# Fitting a helical minibinder to RsfS

A tryptophan sits on a strand of the ribosomal silencing factor RsfS from Chlamydiota, in a site that mixes hydrophobic side chains, acidic ones and a loop of serines and threonine. RsfS is our target, and an 82-residue minibinder lays two helices across this site.

Target sequence: MRHLQKAAQIIFDKKGFNILAIDVRGSSTLTDYVLFGEGSVDRHVIAIAKEIIDILKKEGERPIHVEGLEVGDWIVIDYLDYMIHLFMPGLRDKYQLETLFQEGEIIELKIELNESSSG

Starting binder sequence: NRELRRIQSRIRYFLRLARRLMRRMQEVKEEAERARRSGGSGEERRRELERLEKIERQIRNEWRQVQRILQELIQELREELQ

Co-folded model of the target and the binder:
């Protein structure tokens, strides 16, 4: 949970969007938690993924698998107990990947804002 | 060929998930066999077997979803090669 929260913060800080975390411990045997996020273009998605991997590695977390990093339109960072899926816009809906985890419970993420604008 | 690499990468990942589900199913079946042969308290054994049967159903449901996604990806691969 703590590392998942940190990964969500990294997505936000690097201007990623559509961030969603799901607790699937009661509904999936693949993992315990899933984090979804998006970047605007492939290089943006790659940059977010690399930052997550680098920062979590300093905290002793190593993924068991990373897929899609060379292309960047859809990257999976699999830490076994949690997964992180990062997409360019549109791909998230194409395969309806959230249906694999649809019975999970949405996690309320605590995202720290550097500045807020009320308009 | 970028599109071909995308499809292959997605297939590799879902095959990895399928293998994880297969490993988990084998573990659950082995636990169930041990529970049946233990000869311990009948009520505790029944609860354990019910828990394991629920996990088996979850694995089968996830297996079906993974296989559906793989079939779509394999069809996309065939179309890209032609």
């Amino acid at each position: 949970m703590r590392h998942l929260q940190k990964a969500a913060q990294i997505i936000f800080d690097k201007k990623g969007f559509n961030i969603l975390a799901i607790d699937v411990r009661g509904s999936s045997t693949l993992t315990d938690y899933v984090l979804f996020g998006e970047g605007s273009v492939d290089r943006h998605v790659i940059a977010i993924a690399k930052e997550i991997i680098d920062i979590l590695k300093k905290e002793g977390e190593r993924p068991i698998h990373v897929e899609g990093l060379e292309v960047g339109d859809w990257i999976v960072i699999d830490y076994l107990d949690y997964m992180i899926h990062l997409f360019m816009p549109g791909l998230r809906d194409k395969y309806q990947l959230e249906t694999l985890f649809q019975e999970g419970e949405i996690i309320e993420l605590k995202i720290e804002l550097n500045e807020s604008s009320s308009g | 060929n970028r599109e071909l690499r995308r499809i292959q990468s997605r297939i590799r990942y879902f095959l990895r998930l399928a293998r994880r589900l297969m490993r988990r199913m084998q573990e659950v079946k082995e636990e169930a066999e041990r529970a049946r042969r233990s000869g311990g308290s009948g009520e505790e054994r029944r609860r354990e077997l019910e828990r394991l049967e629920k996990i088996e159903r979850q694995i089968r449901n996830e297996w079906r979803q993974v296989q559906r996604i793989l079939q779509e990806l394999i069809q996309e691969l065939r179309e890209e090669l032609q």

Every structure and binding outcome here is a computer prediction, and none has been measured. Each mutant is made from, and compared with, the best design so far, which we call the reference. At first, that is the starting binder.

## Around the target's L30 and the nearby strands

The first mutant combines L17F, L73I and E76N. Binder L17 rests against target L30, while binder L73 and E76 touch target Y95, with E76 adding a hydrogen bond. True or false: these mutations cost the binder some binding?

Prediction: True, binding is lost. The mutant has no reliable placement on the target, so we have no new contacts to read. With both helices altered, this mutant cannot tell us which mutation is responsible.

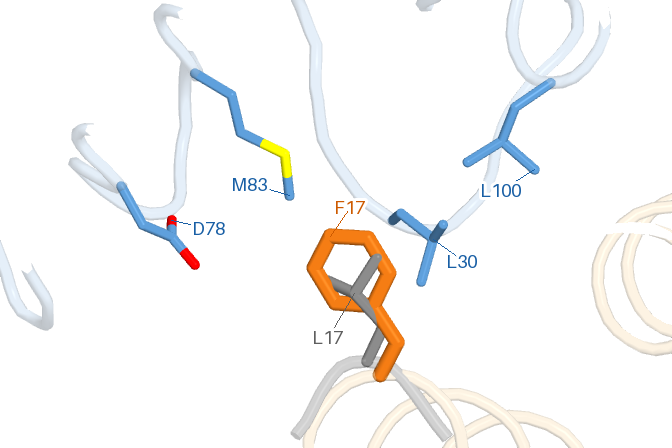
Binder L17F near target L30, D78, M83 and L100, with the old side chain gray, the new one orange and target residues blue. These views use one predicted model apiece and draw its polar contacts as dashes; the description keeps to bonds found in a majority of the models.

Now consider E62R. On the binder's second helix, E62 lies against target S28 and hydrogen-bonds to S28 and T29, including the T29 backbone. Is the mutation worth making?

Prediction: Probably not; binding is expected to fall. No convincing complex emerges. A carboxylate accepts hydrogen bonds from hydroxyls and backbone amides, and arginine, a donor, presumably cannot take over that job.

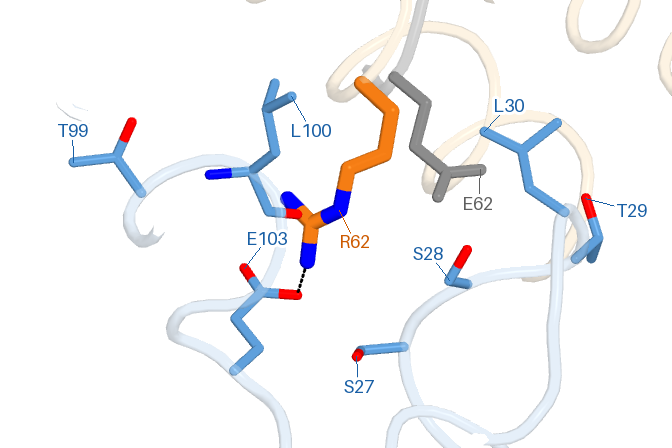
Binder E62R beside target S27, S28, T29, L30 and L100.

Next come R6Y, Y13W and E62Q together. Binder R6 touches target V71 and forms a salt bridge with target D73; binder Y13 lies across target H65, E67 and V76; and E62 holds the loop we just met. What outcome should we expect?

Prediction: Probably unchanged binding, so the reference stays. Y6 still touches V71 and D73 and hydrogen-bonds to target D42, while W13 covers target E67, W74, V76 and H85. Q62 bonds to target T29 and the L100 backbone. Binder Q58 and Q65 gain hydrogen bonds and binder S9 loses one, so gains and losses may cancel.

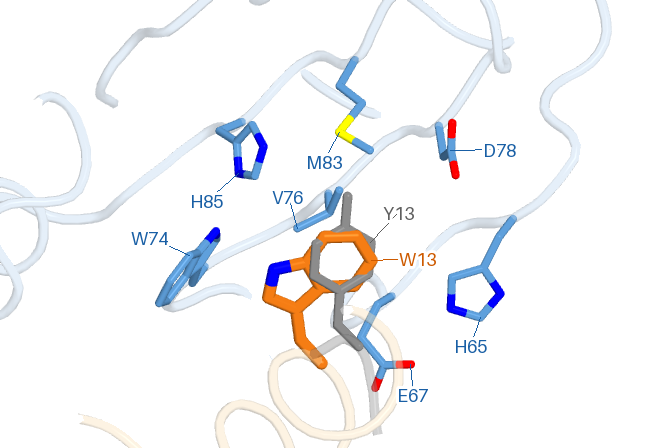
Binder Y13W among target H65, E67, W74, V76 and H85.

L17R puts a charge where the binder's leucine meets target L30. Would you say this pushes affinity up or down?

Prediction: Down. The binding arrangement becomes uncertain. A likely reason is that arginine must shed water to enter a hydrophobic contact, a cost that nearby target D78 apparently does not repay.

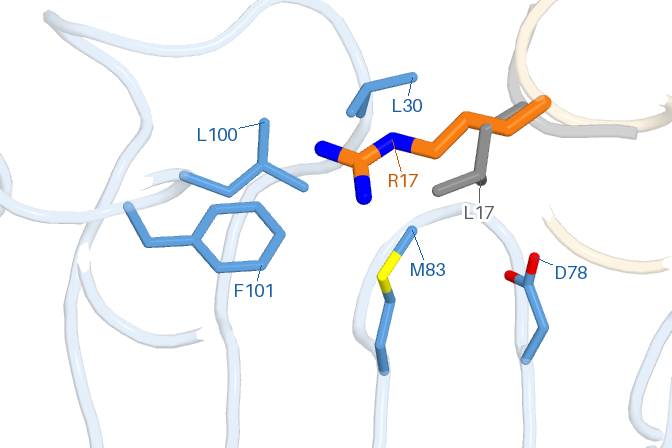
Binder L17R, laid onto the reference pose, near target L30, D78, M83 and L100.

Suppose we take L17F alone, keeping the side chain that faces target L30 hydrophobic. Would the binder hold on more firmly?

Prediction: No, less firmly. Again there is no dependable pose. This mutation is enough to do harm without its earlier companions, and since arginine also fares badly, space at binder position 17 may be limited.

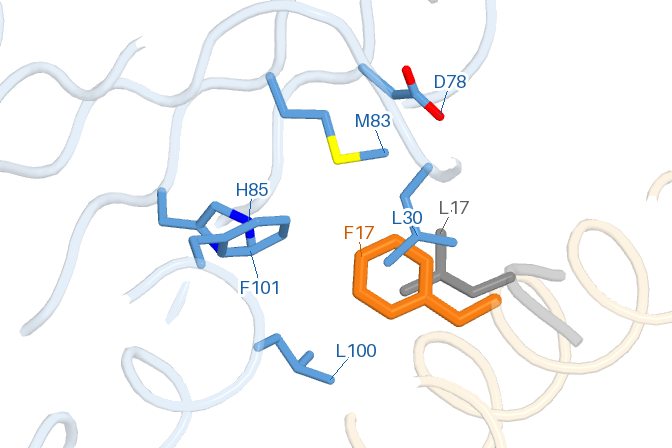
Binder L17F with target L30, M83, H85, L100 and F101.

Now take R12K, Y13E and R20T. Binder R12 forms a salt bridge with target E67, which binder Y13 also touches, along with target H65 and V76. Binder R20 pairs with target D78, leans on target L30 and bonds to its backbone. True or false: this mutant gives up some binding?

Prediction: True, binding weakens. The mutant cannot be placed with confidence. Glutamate brings negative charge toward an acidic surface, and threonine is probably too short to reach D78, but neither effect is isolated here.

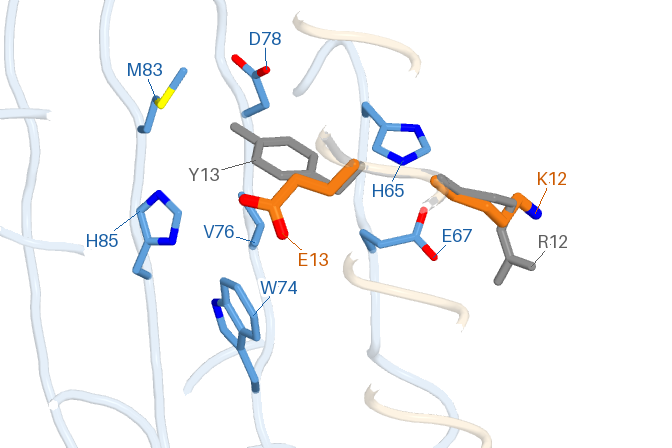
Binder Y13E and R12K, laid onto the reference pose, near target H65, E67, V76 and D78.

## The surface around the target's W74

The next mutant carries R6W, R24S and Q65T. Binder R6 contacts target V71 and D73, binder R24 only grazes target T29, and binder Q65 rests on target L100. Is this combination worth it?

Prediction: Not for binding; no change is expected. W6 lies against target Y95, S24 has no lasting contact, and T65 stays on L100. Binder R10 also loses its salt bridge to D73. New aromatic packing may roughly offset the lost charge pairing.

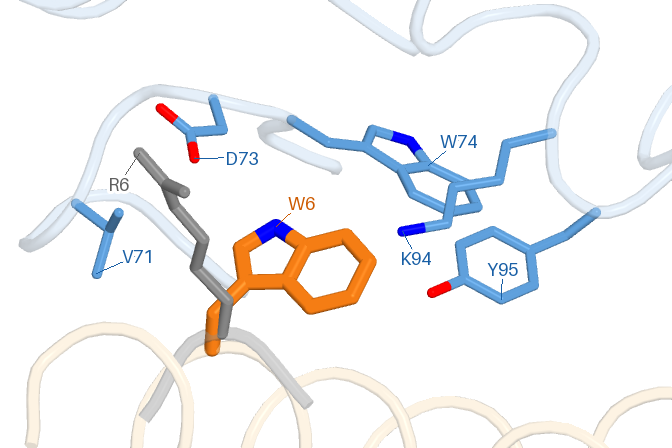
Binder R6W among target V71, D73, W74, K94 and Y95.

Try Y13H, L17I and L73M. Binder Y13 covers target H65, E67 and V76, binder L17 meets target L30, and binder L73 meets target Y95. What is the expected result?

Prediction: Probably about the same binding, and the starting design remains the reference. H13 keeps E67 and V76, I17 keeps L30, and M73 reaches target W74 as well as Y95. Isoleucine is tolerated, at least in this company, which fits a preference for a leucine-sized hydrophobic residue at position 17.

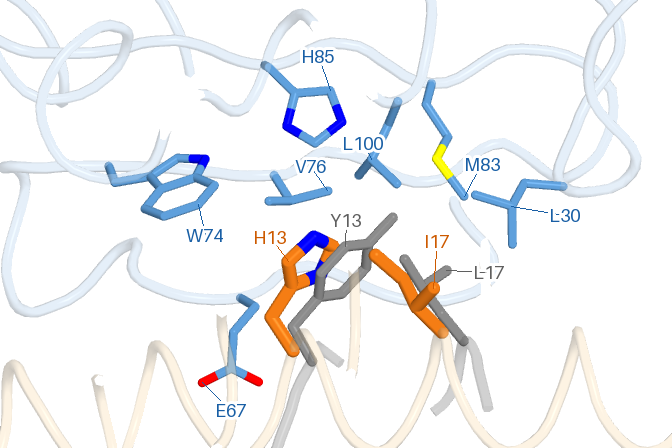
Binder Y13H and L17I with target L30, E67, W74 and V76.

R6F, on its own, removes the binder arginine that touches target V71 and pairs with target D73. Does affinity go up or down?

Prediction: Up, and R6F joins the reference. F6 settles against target D73, W74 and L91, while binder R10 loses its own bridge to D73. Hydrophobic packing seems to be worth more here than those salt bridges. Tyrosine and tryptophan at position 6 do not make the W74 and L91 contacts, though we see them only alongside other mutations.

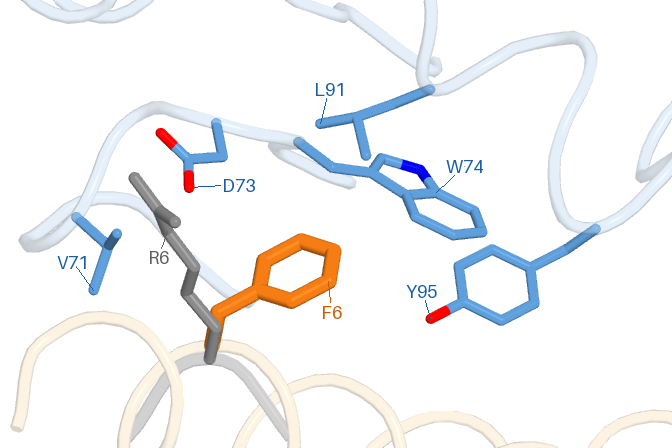
Binder R6F among target V71, D73, W74, L91 and Y95.

In this new reference, binder R10 lies against target W74 and hydrogen-bonds to its backbone. With R10N, would the binder grip more firmly?

Prediction: No, less firmly. No trustworthy pose is found. Asparagine is short and polar, and probably cannot replace the packing that arginine's long carbon chain offers the tryptophan.

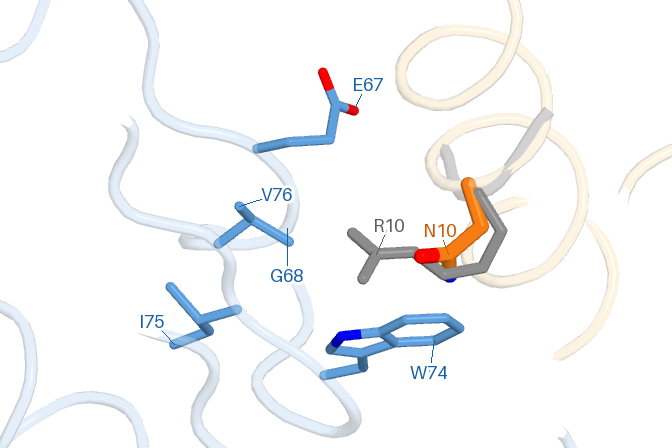
Binder R10N near target E67, G68, W74 and V76.

## The target's serine and threonine loop

E62Q now comes alone. In the reference, binder E62 hydrogen-bonds to target S28 and T29 and presses against target S28 and L30. True or false: so small a mutation costs binding?

Prediction: True, and the loss is large. The complex is no longer well defined. Glutamine keeps the shape but drops the charge and turns an acceptor into a donor, which may disrupt the loop's hydrogen bonds. Remember that E62Q is tolerated alongside R6Y and Y13W, so its cost appears to depend on the rest of the binder.

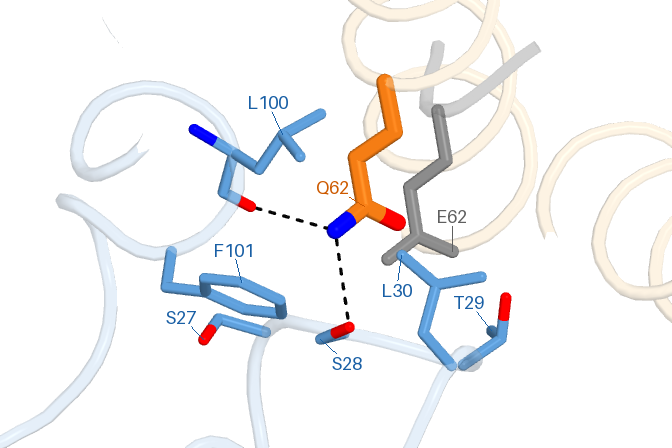
Binder E62Q beside target S27, S28, T29, L30 and L100.

What about F14V, E62F and Q65M? Binder F14 contacts target W74 and L97, E62 bonds to the loop, and binder Q65 touches target L100. Is the exchange worthwhile?

Prediction: Probably not; binding is expected to fall sharply. There is no reliable structure to inspect. Valine may leave a gap beside W74, and a phenyl ring cannot supply glutamate's hydrogen bonds, but we cannot divide the blame among the three.

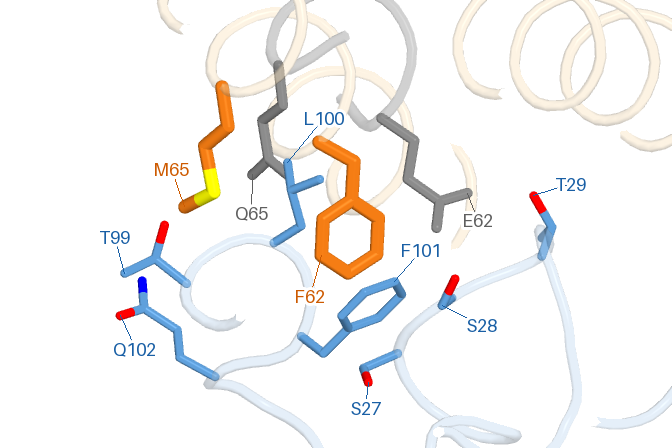
Binder E62F and Q65M near target S28, T29, T99 and L100.

## The first helix against the target's strands

R10M replaces the binder arginine that lies on target W74 and bonds to its backbone. What outcome do you expect?

Prediction: Probably much improved binding, and R10M joins R6F in the reference. M10 keeps the W74 contact without the hydrogen bond. Elsewhere, binder R2 gains packing against target D42, binder S9 bonds to the backbone of target G68, and binder E62 reaches target L100. Set beside asparagine's result, this suggests that the position needs length and nonpolar surface, which methionine supplies without burying a charge.

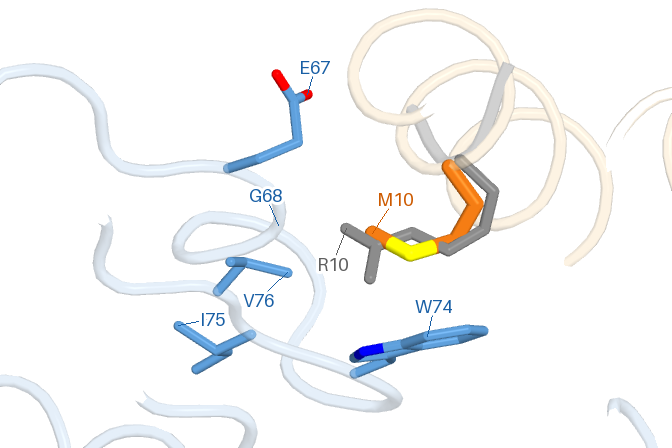
Binder R10M near target E67, G68, W74 and V76.

R16Y offers an aromatic ring where binder R16 rests against target H65. In your view, does that move affinity up or down?

Prediction: Down. Y16 still touches H65, and binder M10 gains target V76, but binder S9 loses its packing against target E67 and its bond to target G68. The ring may shift the helix, although the contacts at position 16 do not themselves explain the loss.

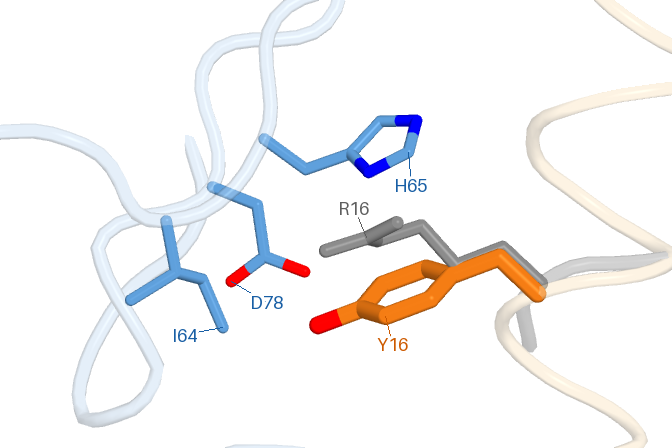
Binder R16Y beside target I64, H65 and D78.

## The second helix, from the loop to the target's Y95

Binder E62 now touches target S28, L30 and L100 while hydrogen-bonding to target S28 and T29. With E62S, which keeps a polar group there, would the binder hold more firmly?

Prediction: No, less firmly. S62 only brushes S28 and L100. Serine can form hydrogen bonds, but it seems too short to make them across this gap.

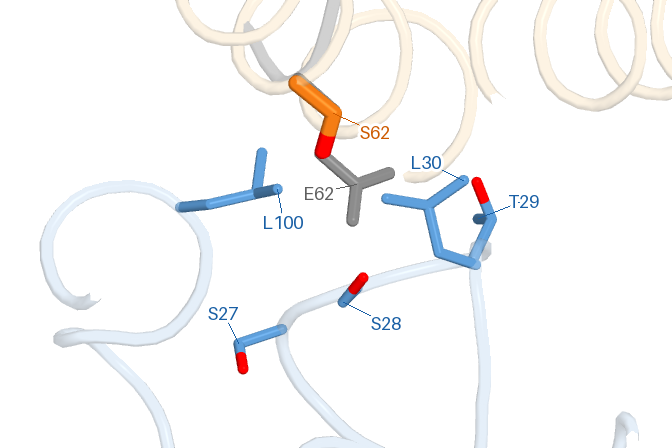
Binder E62S beside target S27, S28, T29, L30 and L100.

Consider Q58I, Q65I and E72Q. Binder Q58 touches target S27 and bonds to the backbone of target G26, binder Q65 meets target L100, and binder E72 meets target Y95. True or false: these mutations cost some binding?

Prediction: False; binding improves, and all three are carried forward. I58 gives up the hydrogen bond and lies against target S27 and S28, while I65 stays on L100. Q72 keeps Y95 and bonds to the backbone of target K94. Isoleucine plausibly suits a leucine neighbor, and glutamine can donate a hydrogen bond where glutamate cannot, but the credit belongs to the set.

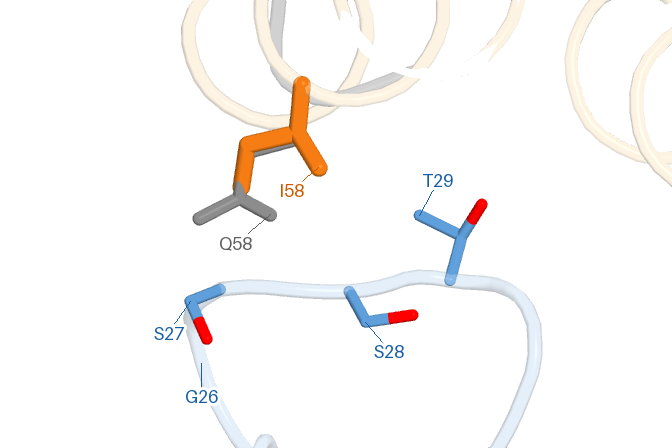
Binder Q58I beside target G26, S27, S28 and T29.

## The whole interface

The best design carries R6F, R10M, Q58I, Q65I and E72Q. It is predicted to bind far better than the starting binder, with a confidently modelled interface.

Final binder sequence: NRELRFIQSMIRYFLRLARRLMRRMQEVKEEAERARRSGGSGEERRRELERLEKIERIIRNEWRIVQRILQQLIQELREELQ

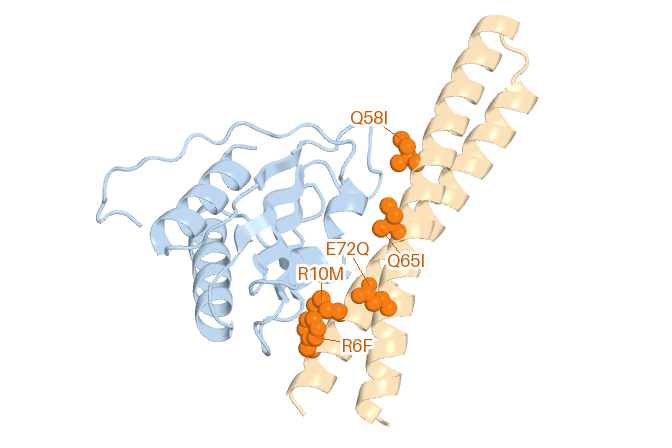
The final complex, with the target pale blue, the binder pale orange and side chains that differ from the start shown as orange spheres.

So what does RsfS want from a binder? Around target W74, the predictions favor hydrophobic side chains: phenylalanine at binder position 6 and methionine at 10, each supported by a single mutation, beside the original F14. Against target L30 they favor a leucine-sized residue at position 17. Binder Y13 and R16 cover the strands, while binder R12 and R20 pair with target E67 and D78, though of these four only R16 is tested alone.

On the second helix, the predictions favor glutamate at position 62, long enough to accept hydrogen bonds from target S28 and T29. They also favor, as a group, isoleucines at 58 and 65 and glutamine at 72.

They argue against phenylalanine or arginine at binder position 17, a short polar residue at 10, and tyrosine at 16. They also argue against shortening E62, neutralizing it or reversing its charge, since each of those mutations, made alone, lowers predicted binding.